# Side-chain changes in a minibinder against a CBS domain-containing protein

The target is a CBS domain-containing protein from Oceanospirillales.

Target sequence: MMLIQEIMSEHLIPLSEEMSLPQAVDHLMASNMLGLPVVDSNKRVIGFLSEHDCIPYLLGDSYHCDSHVLVKNMMQPDPLTVSPASTVLELAQIMATNKPKIYPVVKQGILVGVVKRGQVMAALNQQLKHCRVA

Starting binder sequence: MSLLEQLLEILQAELAYLENGGDARALVPEDMRFMFEKSIKKWEKKKLKFLIKFIKKKVKKEKKEEKKNQ

In silico complex, binder last:
Amino acid sequence: MMLIQEIMSEHLIPLSEEMSLPQAVDHLMASNMLGLPVVDSNKRVIGFLSEHDCIPYLLGDSYHCDSHVLVKNMMQPDPLTVSPASTVLELAQIMATNKPKIYPVVKQGILVGVVKRGQVMAALNQQLKHCRVA
Amino acid sequence: MSLLEQLLEILQAELAYLENGGDARALVPEDMRFMFEKSIKKWEKKKLKFLIKFIKKKVKKEKKEEKKNQ
């Protein structure tokens, strides 16, 4: 039985709620991800910020660059998350019903990683290859 | 009409859509749509109100600069 903790990415660097818009954009670009989890000072997941959330603020600042907007002002709070102790099959069942392609992995409120649909697919495909008759 | 004023009109229309019973999922990118399902309408309104205030401030500054250049 495969667990999410066995396939998740652990070296994700999340956004801080107190990051400025330029800091958040630099972070998103460096991660090469469409969005990242947002954590508070205690590393608790409190939100999610996407490239889409940033674009209108970047547009506004292109004309008058005196803004002090923070991640906490732009983010979507209360994202769906998964437990590292949940099974890959359980997440796959959820994903089959048009659910998010990426989930923050959270243990007792604390961000411990991220799991993507591609990782779930790869894990299940490996299991399928082992279903061949010996 | 400037690009900022056009953006402001769009944002105000989106807020009116939500206030008139519109489905908040229509305003969220497909990849993010279901990530926030249980609170999406409440938080989308809050985010939109904050963004509208931000863009209004930029439009006001733009019009002030246009006046100085006349």

All structures and binding outcomes here are computed predictions, and none comes from an experiment.

## E44H

Is predicted binding enhanced by E44H, in the binder's second helix? No, it is essentially unaltered. Histidine removes a negative charge, but neither version can be placed reliably on the target, so contacts offer no explanation. The starting sequence remains the working design.

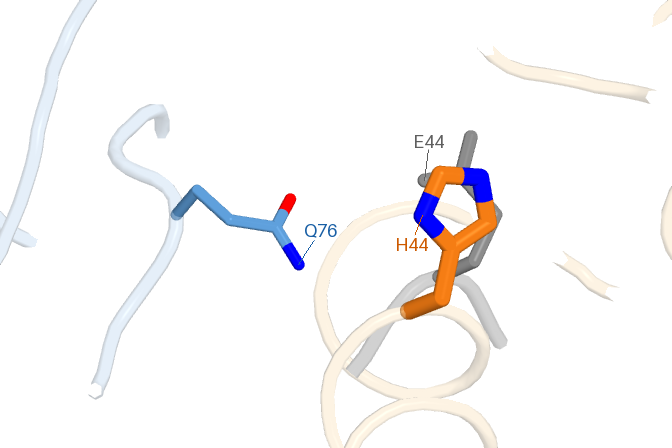
E44H near target Q76, with the old side chain gray, the new one orange and the target residue blue. Throughout, dashed lines are the polar contacts of just the one model drawn; some don't hold up in repeat predictions, and the text doesn't count them.

## I40Q

Does I40Q, also in the second helix, give better predicted affinity than the working design has? No, poorer affinity. A hydrophobic side chain becomes a polar amide, but with the binding geometry uncertain for both, no particular contact can be blamed. The binder keeps I40.

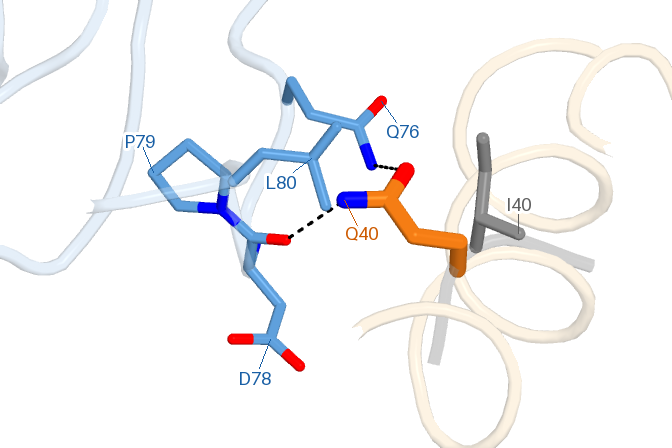
I40Q near target Q76, D78, P79 and L80, with the old binder laid onto the new pose.

## F34D

Is F34D, in the loop between the binder's helices, a gain, a loss or neutral for binding? A predicted loss. A small, charged aspartate offers far less hydrophobic surface than phenylalanine, which may matter, though neither model is reliable enough to show why. F34 stays.

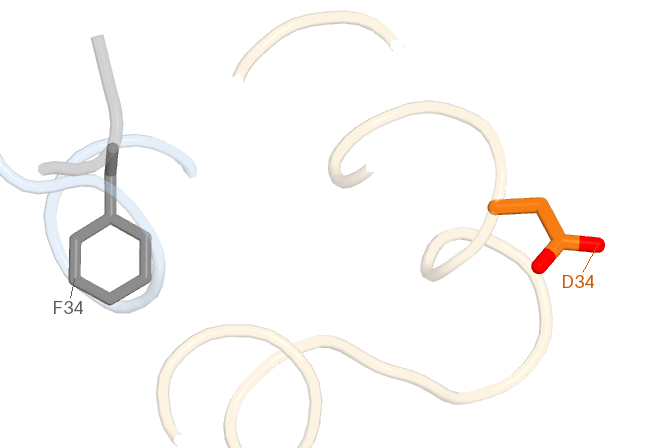
F34D, with the old binder laid onto the new pose and no target residue near enough to draw.

## L11F

Does L11F, in the first helix, do anything to binding at all? Yes, it greatly strengthens predicted binding. The binder now takes a well-defined position, with F11 against target P56. Aromatic faces pair well with proline rings, and the larger side chain may help seat the binder on this target helix. L11F joins the working design.

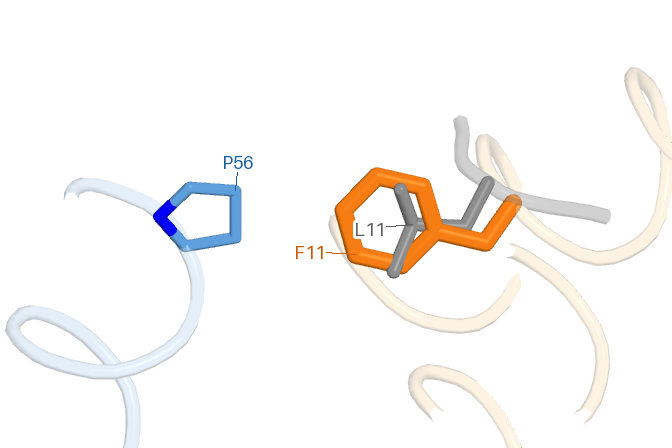
L11F beside target P56.

## F34L

Is there any binding penalty from F34L? Yes, a large predicted penalty. Binder F34 nestles among target F48, S50, Q76, P100 and I102, while its backbone hydrogen-bonds to target Q76 and the backbone of L80. With leucine, the binder's placement becomes uncertain. Hydrophobicity alone seems insufficient at a site that may need a broad, flat ring, and F34 is retained.

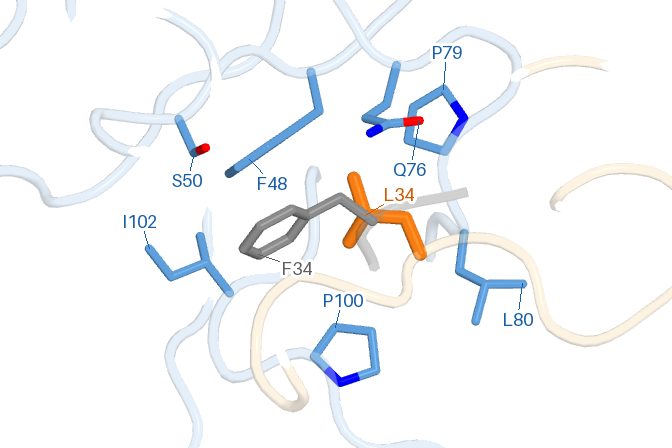
F34L among target F48, S50, Q76, P79, L80, P100 and I102.

## M35L

Is predicted binding enhanced by M35L, at the next loop position? No, it is sharply diminished. Binder M35 lies against target Q76 and P77, whereas the leucine variant has no dependable binding geometry. Methionine's flexible, unbranched chain may fit here in a way that leucine cannot. M35 stays.

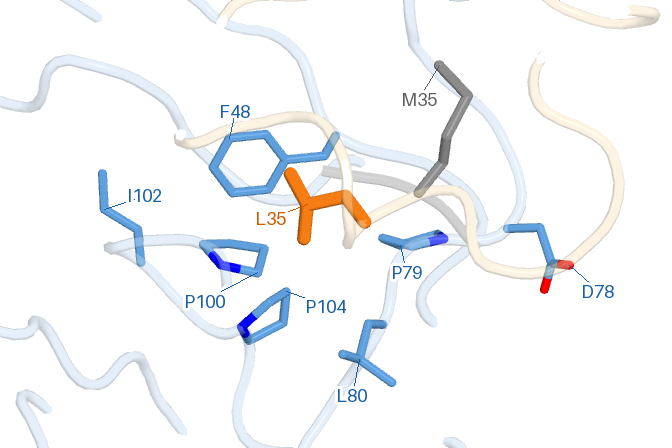
M35L with target F48, D78, P79, L80, P100, I102 and P104.

## S39L

Does S39L, in the second helix, improve on the working design's predicted affinity? No, it gives much poorer affinity. Binder S39 hydrogen-bonds to target D78, and with leucine the complex is no longer well defined. Replacing a small hydroxyl with bulky hydrocarbon probably deprives the aspartate of a polar partner and may crowd it. The serine is kept.

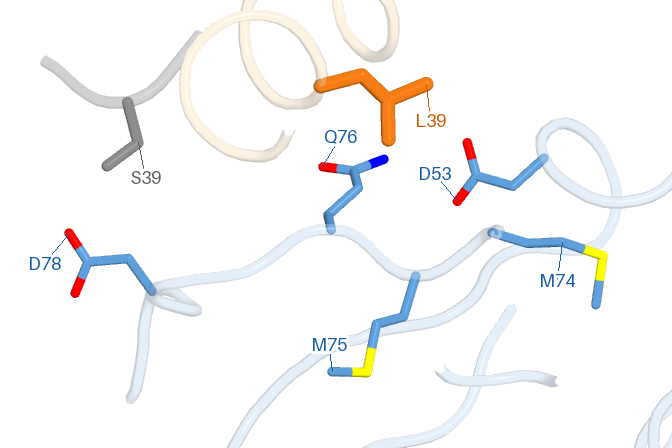
S39L laid onto the earlier design's pose, near target D53, M74, M75, Q76 and D78.

## I55Y

Does I55Y, farther along the second helix, count as a gain, a loss or neutral? A large predicted gain. Isoleucine only grazes target P56 and G60. Tyrosine rests on G60 and hydrogen-bonds to the backbone of both, while binder K61 gains contact with target D66.

Glycine has no side chain to shield the helix surface, which plausibly lets a ring lie close and its hydroxyl reach the backbone. The working design becomes L11F+I55Y.

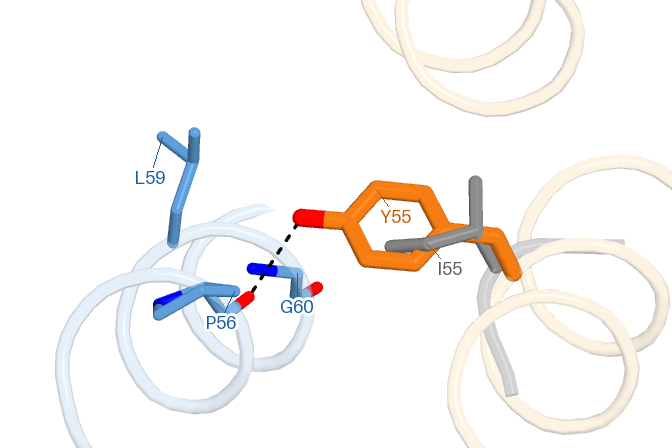
I55Y beside target P56, L59 and G60.

## M35I

Does M35I affect binding at all? Yes, it greatly weakens predicted binding. Isoleucine keeps methionine's contact with target Q76 but loses P77. The hydrogen bonds from binder S39 and the F36 backbone to target D78 also disappear, as does the contact of binder W43 with target D53. Branching close to the backbone may shift the loop and its neighbours in this design. The change is dropped.

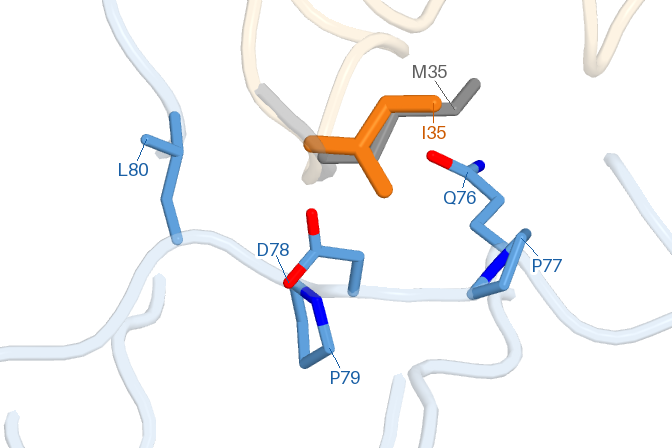
M35I beside target Q76, P77, D78, P79 and L80.

## F34Y

Any binding penalty from F34Y? None is predicted, and no bonus either. Tyrosine preserves the packing against target F48, S50, Q76 and P100, along with the backbone hydrogen bonds. Elsewhere, binder S39 gains packing with target D78, while binder W43 and L51 lose touch with target D53 and P56, respectively. The shared ring appears to be what matters, and the working design keeps F34.

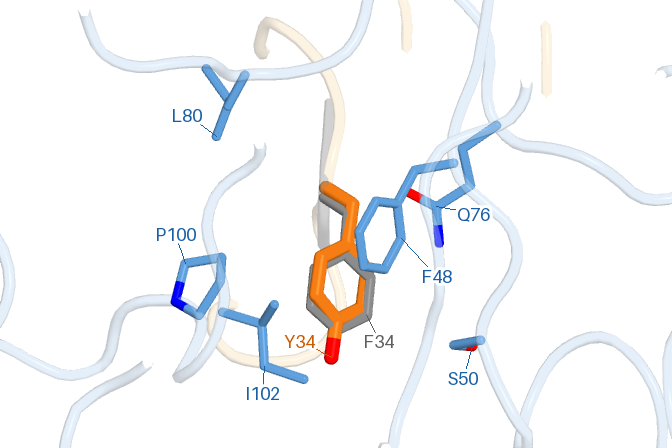
F34Y among target F48, S50, Q76, L80, P100 and I102.

## Y55L

Is predicted binding enhanced by Y55L? No, it is diminished. Leucine only brushes target G60, and its side chain cannot make tyrosine's hydrogen bonds to the target backbone. Binder F11 and E62 pick up contacts with target P56 and H64, respectively, apparently without making up the difference. Both aliphatic residues tried here fall short of Y55, which stays.

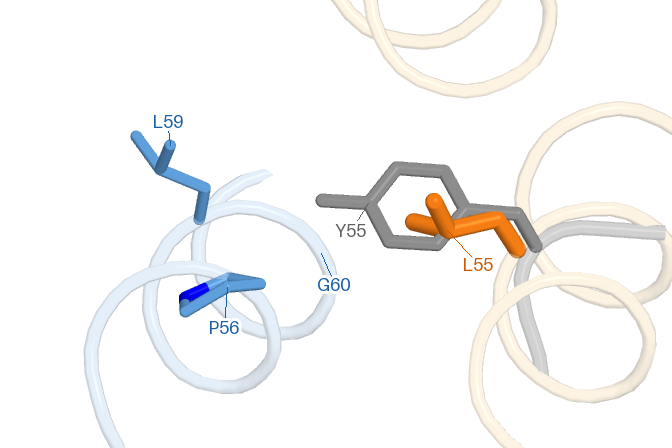
Y55L beside target P56, L59 and G60.

## F36Q

Does the loop change F36Q give better predicted affinity than the working design has? Yes, better affinity. Glutamine gives up phenylalanine's contact with target L80 but still lies against D78 and keeps the backbone-to-backbone hydrogen bond with it.

Nearby, binder D31 meets target N98, the binder's M35 backbone bonds to target Q76, and binder S39 settles against target D78. Binder W43 and L51 lose their respective contacts with target D53 and P56. The benefit may come from a better-seated loop more than from glutamine's own contacts. The working design becomes L11F+F36Q+I55Y.

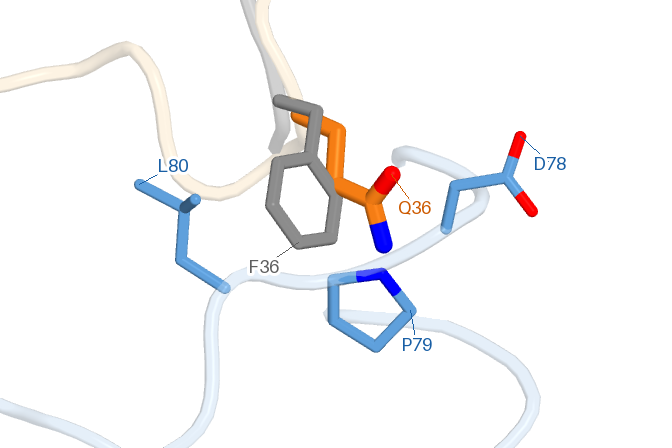
F36Q beside target D78, P79 and L80.

## L3P

Is L3P a gain, a loss or neutral for binding? Neutral, by prediction. Proline touches target Y63 just as leucine does. It often disrupts helices, but is probably tolerated here because the first turn has little need for the backbone hydrogen it lacks. L3 is retained.

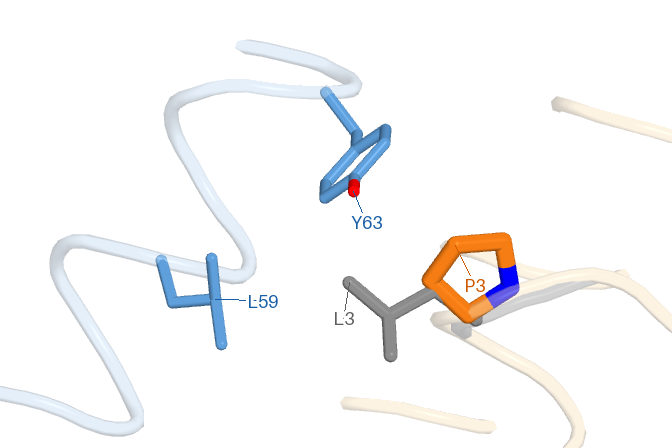
L3P near target L59 and Y63.

## E62F

Does E62F, late in the second helix, do anything to binding? Not really, it is predicted to be neutral. Glutamate only skims target H64, while phenylalanine lies against target Y63. However, binder L3 moves from target Y63 to L59, and binder K58 loses its packing with target H64. These exchanges may cancel out, and E62 stays.

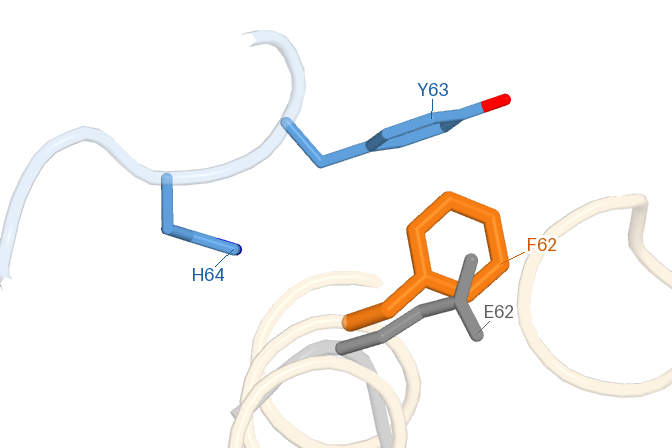
E62F near target Y63 and H64.

## F34L with Q36 and Y55 present

Does F34L carry a binding penalty in the current working design? Yes, again a large predicted one. This time the complex stays defined, and leucine keeps the backbone hydrogen bonds and the contacts with target F48, Q76 and P100, but misses S50. Binder M35 also loses its backbone bond to target Q76, and binder Y55 its packing with target P56. Leucine probably underfills the site, so F34 remains.

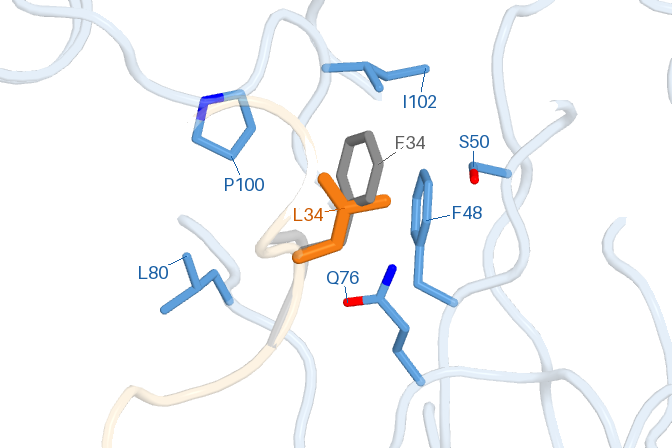
F34L among target F48, S50, Q76, L80, P100 and I102.

## M35I with Q36 present

Is predicted binding enhanced by M35I now that its neighbour is glutamine? No, it is essentially unaltered. Isoleucine reaches both target Q76 and P77, although the backbone bond to Q76 is lost, as is binder W43's packing with target M75. Unlike in the earlier M35I variant, the hydrogen bonds to target D78 survive, suggesting that Q36 makes the loop more accommodating. The working design keeps M35.

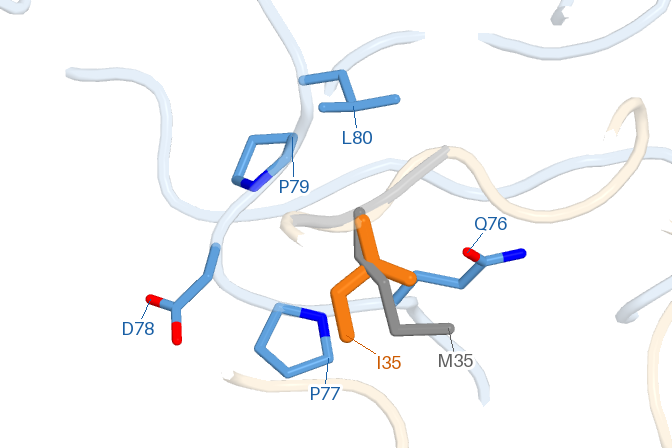
M35I beside target Q76, P77, D78, P79 and L80.

## What the target wants from a binder

The best design overall is L11F+F36Q+I55Y, with a confidently modelled interface and far better predicted binding than the start.

Final binder sequence: MSLLEQLLEIFQAELAYLENGGDARALVPEDMRFMQEKSIKKWEKKKLKFLIKFYKKKVKKEKKEEKKNQ

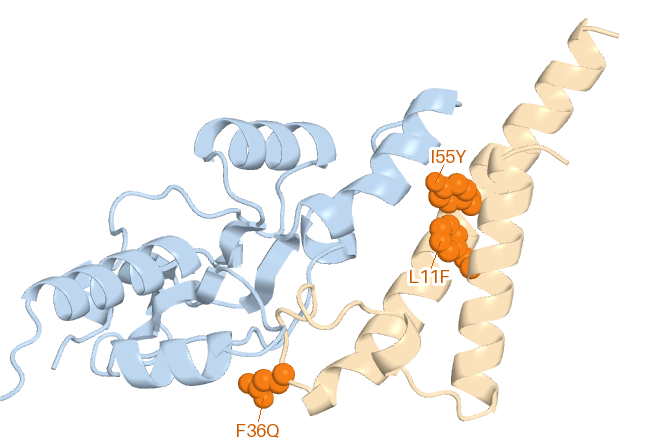
The final complex, with the target pale blue, the binder pale orange and the side chains that differ from the start as orange spheres.

In and beside the binder's loop, the predictions favor an aromatic ring at 34, either phenylalanine or tyrosine, facing target F48, S50 and P100. They also favor flexible methionine at 35, glutamine over phenylalanine at 36, and a small hydrogen-bonding serine at 39. Together these residues follow the target's loop from Q76 to L80.

On the binder's helices, the predictions favor tyrosine at 55, bonding to the target backbone at P56 and G60, and phenylalanine at 11. F11 makes no clear target contact in the final model, so its role there may be indirect. Binder W43 against target M75 to P77, binder F50, L51 and F54 around target Y57, and salt bridges from binder E30 to target K99 and binder K58 to target D61 and D66 extend the interface, though no variant tests them.

The predictions disfavor leucine at binder positions 34, 35, 39 and 55, as well as aspartate at 34 and glutamine at 40, both tried only in the starting design. Isoleucine at 35 is tolerated beside Q36 but costly beside F36, so a loop change is best judged together with its neighbours.